Biochemist: The target is a bacterial HMA domain-containing protein, or possibly one domain of it: MLDEFRLRADSLEFRGGWYNAAMTLVEVTYELQSPLTEQQLRHLGEFANTYGLRRFRIDESKKQLSFEYDASRLRETQVAHALGQARIAVARKVN

The starting binder is an antibody Fv, with heavy (HC) and light (LC) chains each numbered sequentially: VH: EVKLDETGGGLVQPGRPMKLSCVASGFDISNKYMNWVRQSPEKGLEWVAQIRIQYFKYETYYSDSVKGRFTISRDDSKSSVYLQMNNLRAEDMGIYYCTSSSFSVMYWGQGTLVTVSA VL: DVVMTQTPLSLPVSLGDQASISCRSSQSVEDDLGSTYLHWYLQKPGQSPKLLIYKVSKRHSGVPDRFSGSGSGTDFTLKISRVEAEDLGVYFCSQDNDKPYTFGGGTKLEIK

This is the structural model for those sequences.
Amino acid sequence: MLDEFRLRADSLEFRGGWYNAAMTLVEVTYELQSPLTEQQLRHLGEFANTYGLRRFRIDESKKQLSFEYDASRLRETQVAHALGQARIAVARKVN
Amino acid sequence: EVKLDETGGGLVQPGRPMKLSCVASGFDISNKYMNWVRQSPEKGLEWVAQIRIQYFKYETYYSDSVKGRFTISRDDSKSSVYLQMNNLRAEDMGIYYCTSSSFSVMYWGQGTLVTVSA
Amino acid sequence: DVVMTQTPLSLPVSLGDQASISCRSSQSVEDDLGSTYLHWYLQKPGQSPKLLIYKVSKRHSGVPDRFSGSGSGTDFTLKISRVEAEDLGVYFCSQDNDKPYTFGGGTKLEIK
Repeated sequence: MLDEFRLRADSLEFRGGWYNAAMTLVEVTYELQSPLTEQQLRHLGEFANTYGLRRFRIDESKKQLSFEYDASRLRETQVAHALGQARIAVARKVN
Repeated sequence: EVKLDETGGGLVQPGRPMKLSCVASGFDISNKYMNWVRQSPEKGLEWVAQIRIQYFKYETYYSDSVKGRFTISRDDSKSSVYLQMNNLRAEDMGIYYCTSSSFSVMYWGQGTLVTVSA
Repeated sequence: DVVMTQTPLSLPVSLGDQASISCRSSQSVEDDLGSTYLHWYLQKPGQSPKLLIYKVSKRHSGVPDRFSGSGSGTDFTLKISRVEAEDLGVYFCSQDNDKPYTFGGGTKLEIK
């Protein structure tokens, strides 16, 4: 399955491949201390593919990174771990 | 179906310009790094140029062999990538592939032949 | 520039044989976060290269499990456990960790 990113004015969105009508969709948003590097984006894309995330999105103007996932299959602690593995400096969780 | 279709190749005299085009279908290139890679019997596969995505301000990179002569550009609204080649030399001869990558995986078009001959 | 050196240049085999192709990089192709950007492509006659293995050992979608990649540091190997006629062609290793992106010289897998 190919990674798919969608570009809007100052944001980038990656979508995974699966939808299931019975899922509990959750979005978590983090404020970043700095813009993501290419290496960090490569690692996020690989995380998303490996775990089948619905999507992740980067809002450059707000310096925010959001993940949308099925909470019955993926836990926020796994998302936070992926951020740590990619050395992504988070200022705070927004939601 | 994912496709990258290169056009614009052909015969050109040394010192003359040529412009290659690449049209993508079946996917959105706006979030893909786009490259040109060429292949010749003498040098094998050789990366030529890259243009990044808007998140990285459409930055461009060139191999040393083409810097100052070649310009890569993109028009995401037309799903297209271009390579303007100026002052062509014999060593620029080869098959030119448009490639698309999602940071880890590179997809290739079928290529367009550039022949540089007096 | 990272130089990618493949051996052998030509690999004659019988169908059903195991094949092994070596790629050596002149320096590490590992990023600061621990990912190694070493990939393998197959180019069949008259076609463009097609991805087989990415990041050393990960099979691209649709690639048979008789293809396996391994290695670390600067030494990498592609193995084909039982060569089939569809596997014939030229194999390239590549790196896209450092610009310029570079490719090996190729290994032609052909019938004895």

How does it sit?

Structural biologist: Mostly along the target helix running from Glu38 to Glu46. The HC loops meet Glu38, Leu41, Arg42 and Glu46 and reach a neighboring strand at Leu12. LC CDR-L1 lies over Gln39, His43 and Arg87, while other LC loops form salt bridges with Arg42 and Glu46. I label binder residues HC or LC; the rest are the target's. Every structure here, and every gain, loss or tie, is a computed estimate rather than a measurement.

Biochemist: Each mutant is compared with the best design so far, the parent sequence. Would LC D31W likely compromise the hold on the target?

Structural biologist: Yes, the predicted hold is far weaker. LC Asp31, in CDR-L1, packs against Gln39 and hydrogen bonds to His43. Tryptophan is much bulkier and lacks the carboxylate, but the mutant has no reliable pose, so a clash is only a guess.

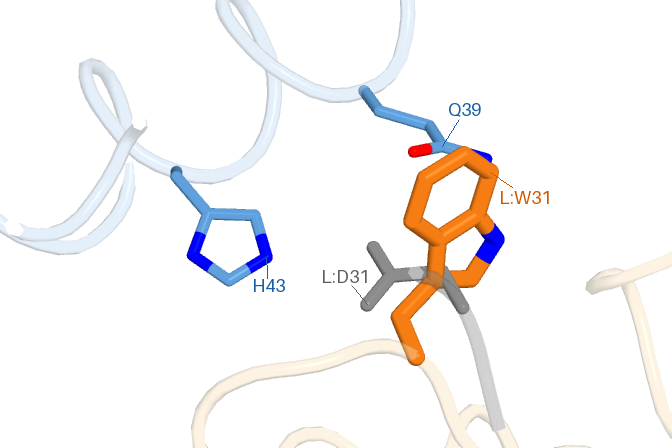
LC D31W laid onto the parent's pose near Gln39 and His43, with the old side chain gray, the new one orange and target residues blue. The close-ups each come from a single predicted structure, whose polar contacts are dashed; only those that persist from model to model count as bonds in the text.

Biochemist: Is HC S104P with LC D31Y an upgrade for binding?

Structural biologist: No, it's predicted to be a large downgrade. Proline cannot reproduce the hydrogen bond from HC Ser104, in CDR-H3, to Glu46, and tyrosine puts a big ring where LC Asp31 meets His43. The binding geometry is uncertain, and the blame cannot be divided.

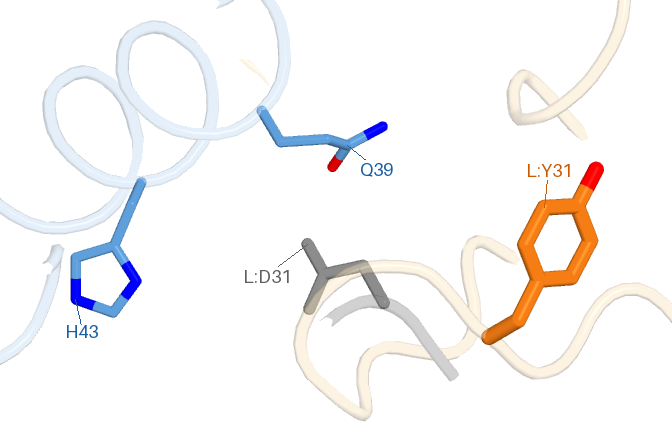
LC D31Y with target Gln39 and His43.

Biochemist: Predict which way LC S35K shifts affinity.

Structural biologist: Downward; affinity likely drops sharply. LC Ser35 also hydrogen bonds to His43 from CDR-L1. A long, charged lysine may not suit a spot served by a short hydroxyl, though no dependable pose confirms that.

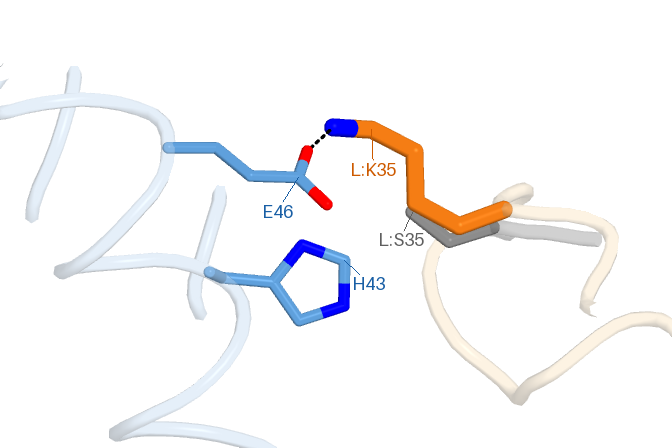
LC S35K with target His43 and Glu46.

Biochemist: With LC L33H, would the binder hold on more firmly?

Structural biologist: No, far less firmly in the prediction. LC Leu33 nestles among Gln39, Gln40, His43, Ala86 and Arg87. A flat, polar imidazole may fill that niche poorly, but the mutant cannot be placed with confidence.

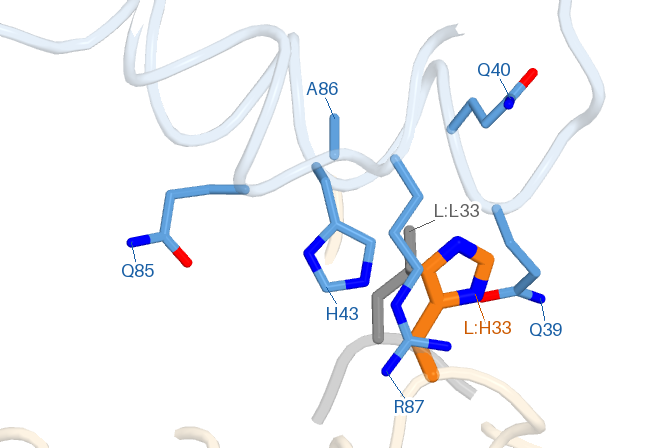
LC L33H with target Gln39, Gln40, His43, Ala86 and Arg87.

Biochemist: Should LC D96G be considered a downgrade?

Structural biologist: Yes, a predicted downgrade. LC Asp96, in CDR-L3, holds Arg42 through a salt bridge and a backbone hydrogen bond, whereas glycine makes no lasting contact. LC Asp31 picks up a salt bridge to Arg42, but the hydrogen bonds from HC Phe103 to Arg42 and HC Ser104 to Glu46 disappear. The aspartate may help organize this whole patch.

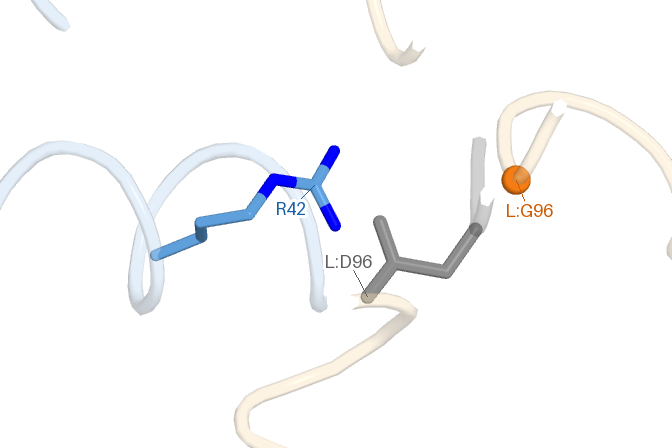
LC D96G with target Arg42.

Biochemist: Would LC D31L likely weaken the hold?

Structural biologist: Yes, likely weakening it, though less than tryptophan does. Leucine is closer to aspartate in size, yet cannot hydrogen bond to His43. The pose is again unresolved, but the replacements tried here suggest a need for a small, polar acceptor.

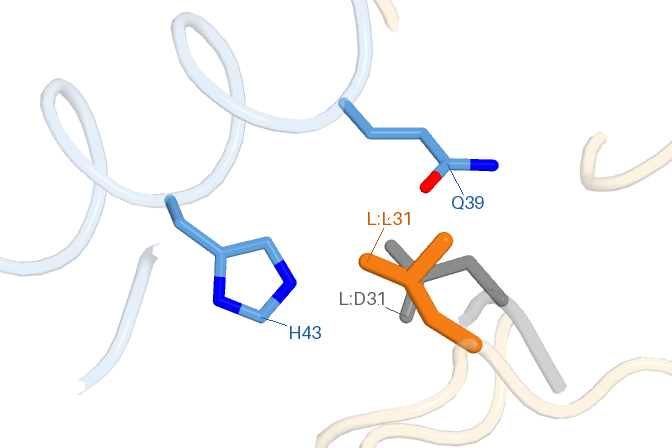
LC D31L laid onto the parent's pose near target Gln39 and His43.

Biochemist: Is HC Y33F an upgrade over the parent sequence?

Structural biologist: Yes, it's a predicted upgrade, and it joins the parent sequence. Either ring packs against Glu38 from CDR-H1, and elsewhere LC Leu33 loses touch with Gln40, so the contacts don't explain the gain. Perhaps the tyrosine hydroxyl is costly to bury without a hydrogen bond to the target.

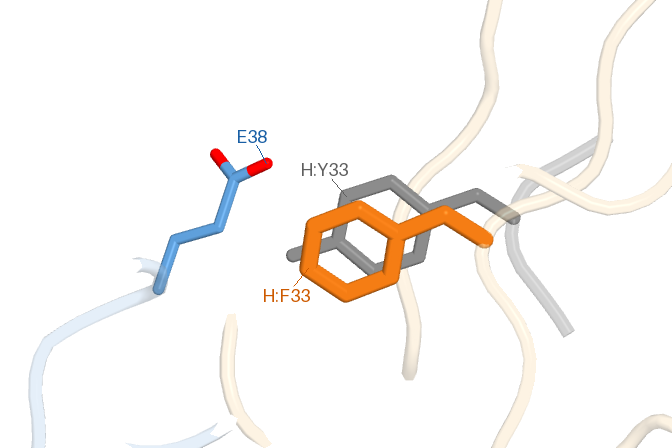
HC Y33F with target Glu38.

Biochemist: Which way does HC Q54R with HC S102Q move affinity?

Structural biologist: Upward; affinity likely rises. HC Gln54, in CDR-H2, only grazes Ala9. Arginine hydrogen bonds to the backbone of Ala9 and Ser11, packs against Asp10 and forms a salt bridge with Glu60, a natural fit for a long, positive side chain on an acidic patch. In CDR-H3, HC Ser102 has no persistent contact, while glutamine reaches Phe14. Neither change can take sole credit, and both enter the parent sequence.

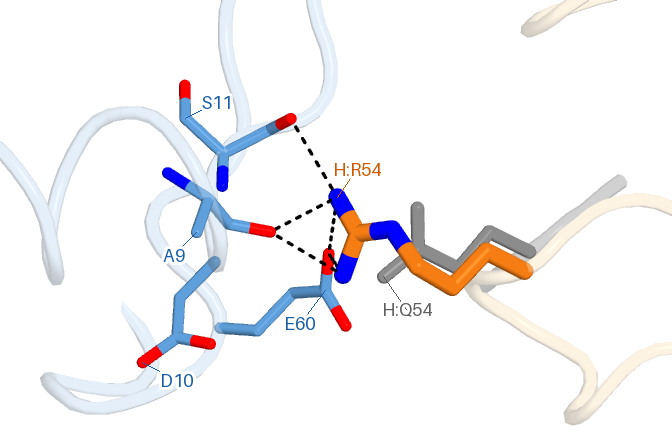
HC Q54R with target Ala9, Asp10, Ser11 and Glu60.

Biochemist: If that parent carried LC L33H and LC D96E, would it grip more firmly?

Structural biologist: No, the expected grip is much looser. Histidine keeps leucine's contacts with His43, Ala86 and Arg87 and adds a hydrogen bond to the Gln85 backbone. Glutamate keeps the backbone hydrogen bond to Arg42 but loses the salt bridge, perhaps through its extra length. New contacts from HC Asn31 to Leu12 and LC Lys99 to Glu38 don't compensate. The histidine fares badly alone in the starting design, so the lost bridge need not be the whole story.

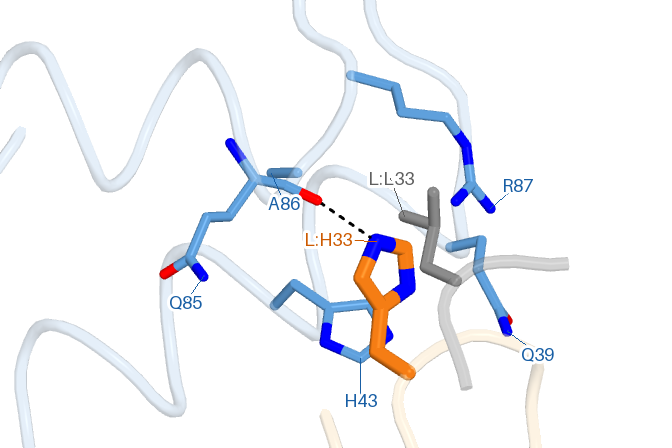
LC L33H with target His43, Gln85, Ala86 and Arg87.

Biochemist: Does HC F33Y with LC S35N count as a downgrade?

Structural biologist: Yes, by the prediction. The restored tyrosine still lies against Glu38, now joined by packing from HC Arg52, but it reverses an earlier gain. Asparagine only brushes His43, where serine makes a hydrogen bond, and LC Asp31 lets go of both Gln39 and His43. Both changes may contribute.

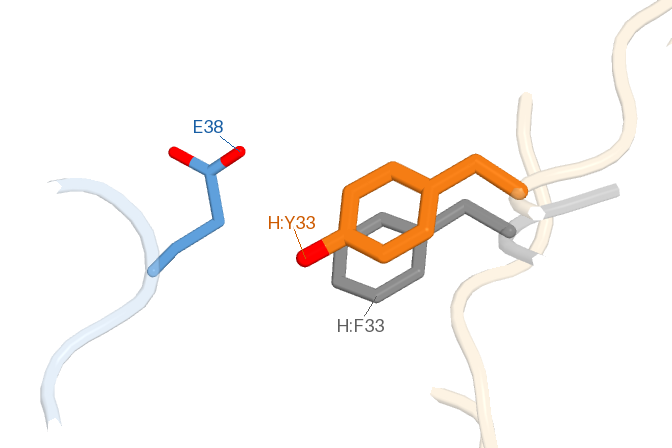
HC F33Y with target Glu38.

Biochemist: Would HC Y55L likely compromise the hold?

Structural biologist: Yes, it probably loosens. HC Tyr55, in CDR-H2, now lies among Leu12, Pro35, Leu36, Ile58 and Glu60 and hydrogen bonds to the Leu36 backbone. Leucine keeps Leu12, Ile58 and Glu60 but loses Pro35 and Leu36. This largely hydrophobic pocket seems to reward tyrosine's reach and polar tip.

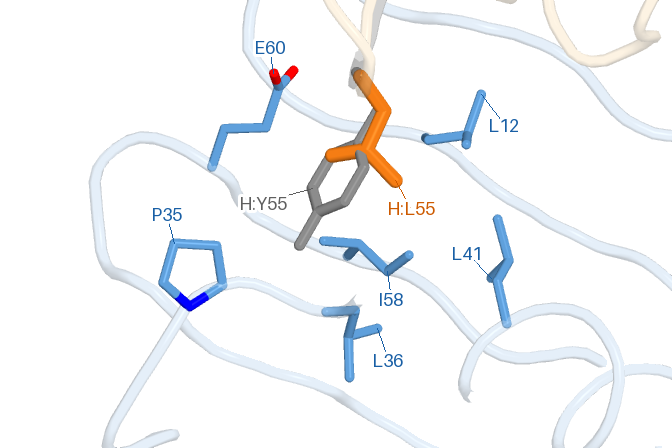
HC Y55L with target Leu12, Pro35, Leu36, Ile58 and Glu60.

Biochemist: Is HC Y55N with LC D32G an upgrade?

Structural biologist: No, a large computed downgrade. Asparagine touches only Leu12 and Glu60, giving up Ile58 as well as Pro35 and Leu36. Glycine preserves the backbone hydrogen bond from LC Asp32 to Arg87. The underfilled pocket is the visible suspect, although glycine could also make CDR-L1 floppier.

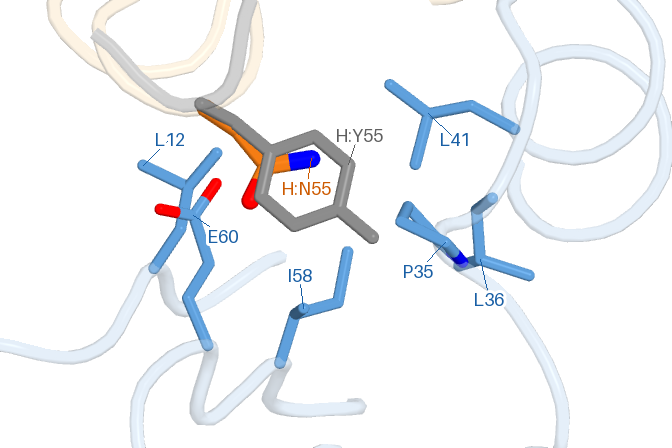
HC Y55N with target Leu12, Pro35, Leu36, Ile58 and Glu60.

Biochemist: Predict the effect of LC L33T on affinity.

Structural biologist: It likely falls. Threonine still packs against His43 and Arg87 and gains a hydrogen bond to His43, but it loses Ala86, and LC Ser35 loses its own bond to His43. LC Asp31 trades packing on Gln39 for a hydrogen bond. Apparently these polar swaps cannot replace leucine's nonpolar bulk.

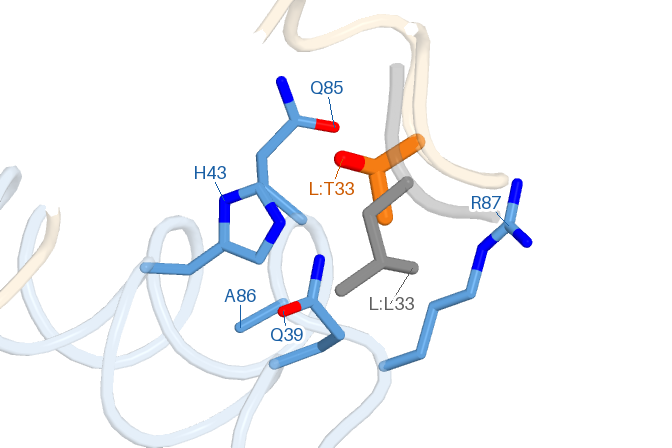
LC L33T with target Gln39, His43, Ala86 and Arg87.

Biochemist: With HC F103V, would the binder hold on more firmly?

Structural biologist: No, about as firmly as before in the prediction, so the parent sequence stays. HC Phe103, in CDR-H3, touches the target's Phe14, Leu41, Arg42, Gly45 and Phe56. Valine packs only against Gly45, with a backbone hydrogen bond to Arg42. That bond may offset some lost packing, but the contacts don't fully explain the tie.

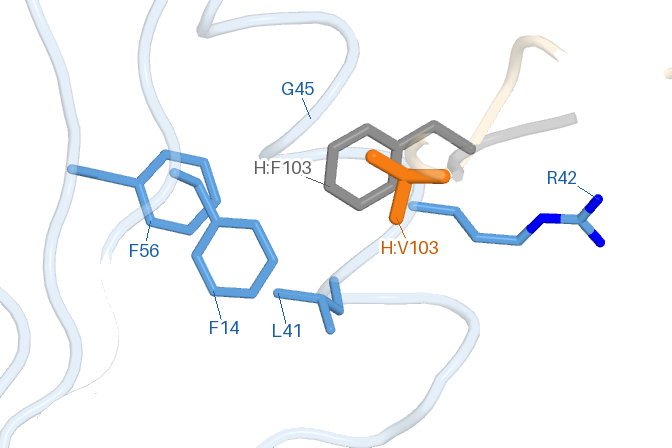
HC F103V with target Phe14, Leu41, Arg42, Gly45 and Phe56.

Biochemist: Should HC F33Y with LC S35K be considered a downgrade?

Structural biologist: Yes, a large predicted one. Tyrosine keeps the contact with Glu38, while lysine exchanges serine's hydrogen bond to His43 for packing on His43 and Glu46 and a salt bridge to Glu46. HC Arg52 and HC Arg54 add packing on Glu38 and Ala9, respectively. Still, each of these residues fares worse in an earlier single-change comparison. Glu46 already pairs with LC Lys55, so another lysine may add little.

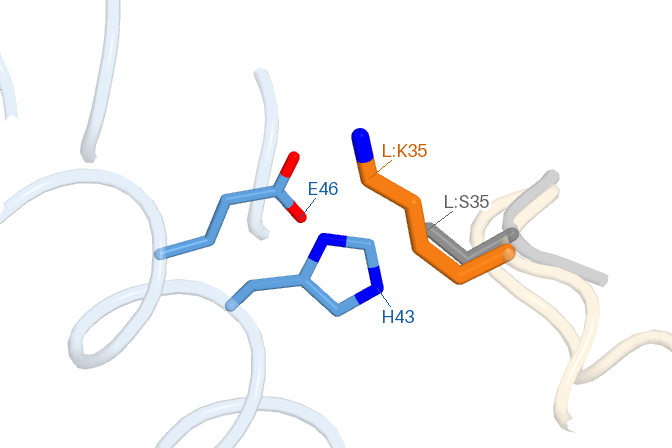
LC S35K with target His43 and Glu46.

Biochemist: Would LC L33R likely compromise the hold?

Structural biologist: Yes, likely compromising it. Arginine retains leucine's packing on His43 and Arg87 but loses Ala86 and brings a positive charge close to Arg87. The hydrogen bond from LC Ser35 to His43 also goes. Repulsion and a poorer fit are both plausible causes.

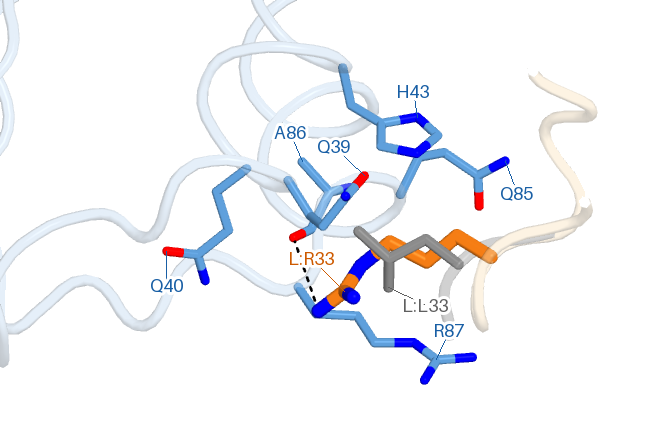
LC L33R with target His43, Ala86 and Arg87.

Biochemist: Is HC S104L together with LC L33R an upgrade?

Structural biologist: No, it's modelled as a large downgrade. The arginine brings the same like-charge contact and the same losses. HC Ser104 only skims Arg42 in this parent, whereas leucine presses on Glu46. Since the pair fares worse than the arginine alone, leucine probably adds a cost, perhaps by shielding a carboxylate from water.

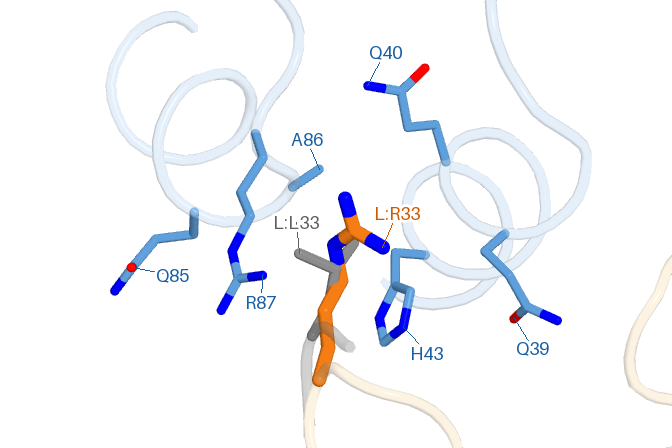
LC L33R, from the mutant with HC S104L, beside target His43, Ala86 and Arg87.

Biochemist: In which direction does HC F56R with LC L33I shift affinity?

Structural biologist: Downward; affinity likely drops a long way. HC Phe56, in CDR-H2, covers Thr37, Glu38 and Leu41, but arginine keeps only Leu41. HC Arg54 loses its salt bridge to Glu60, although HC Arg52 and HC Tyr55 gain packing on Glu38 and Leu41, respectively. Isoleucine retains leucine's contacts and adds Gln39. I suspect the lost ring, but neither change is isolated.

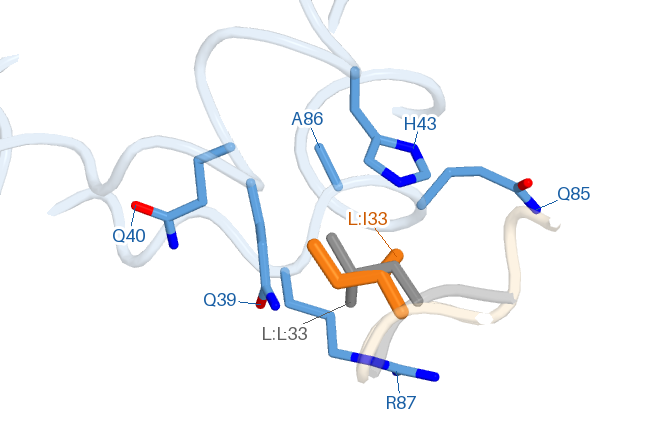
LC L33I with target Gln39, His43, Ala86 and Arg87.

Biochemist: Which design comes out best overall?

Structural biologist: The one carrying HC Y33F, HC Q54R and HC S102Q, with the LC unchanged. It is predicted to bind far better than the start, with moderate confidence in the interface.

Its sequence is: VH: EVKLDETGGGLVQPGRPMKLSCVASGFDISNKFMNWVRQSPEKGLEWVAQIRIRYFKYETYYSDSVKGRFTISRDDSKSSVYLQMNNLRAEDMGIYYCTSSQFSVMYWGQGTLVTVSA VL: DVVMTQTPLSLPVSLGDQASISCRSSQSVEDDLGSTYLHWYLQKPGQSPKLLIYKVSKRHSGVPDRFSGSGSGTDFTLKISRVEAEDLGVYFCSQDNDKPYTFGGGTKLEIK

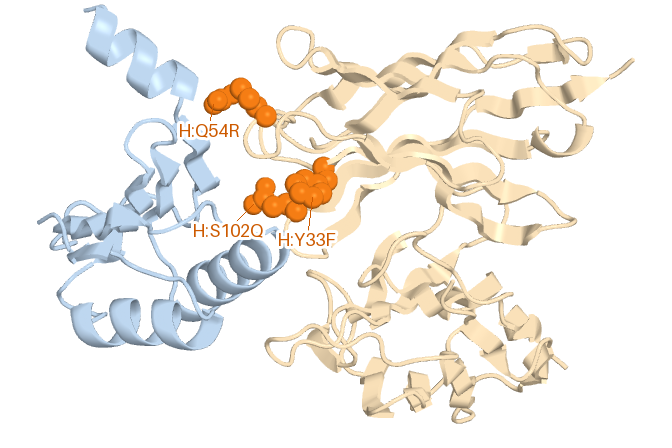
The final complex, with the target pale blue, the binder pale orange and side chains that differ from the start as orange spheres.

Biochemist: So what does this target want from a binder?

Structural biologist: The predictions favor aromatic packing around the start of the helix: phenylalanine at HC 33 against Glu38, tyrosine at HC 55 reaching Leu36, and probably phenylalanine at HC 56 over Leu41. They favor arginine at HC 54 and glutamine at HC 102 as a pair, extending the interface to the acidic patch and Phe14. Along the helix, the best design matches charges, with HC Arg52 on Glu38, LC Asp96 on Arg42, and LC Lys55 and LC Lys58 on Glu46. Around His43, the preference is for small hydrogen-bonding partners, LC Asp31 and LC Ser35, with nonpolar LC Leu33 between them. HC 103 tolerates valine.

The predictions argue against bulky or greasy residues at LC 31, longer ones at LC 35, and polar or positive ones at LC 33. They also discourage shrinking HC Tyr55, removing LC Asp96 and, less certainly, putting leucine at HC 104. A new hydrogen bond or salt bridge is not enough to expect a gain when it displaces an existing interaction.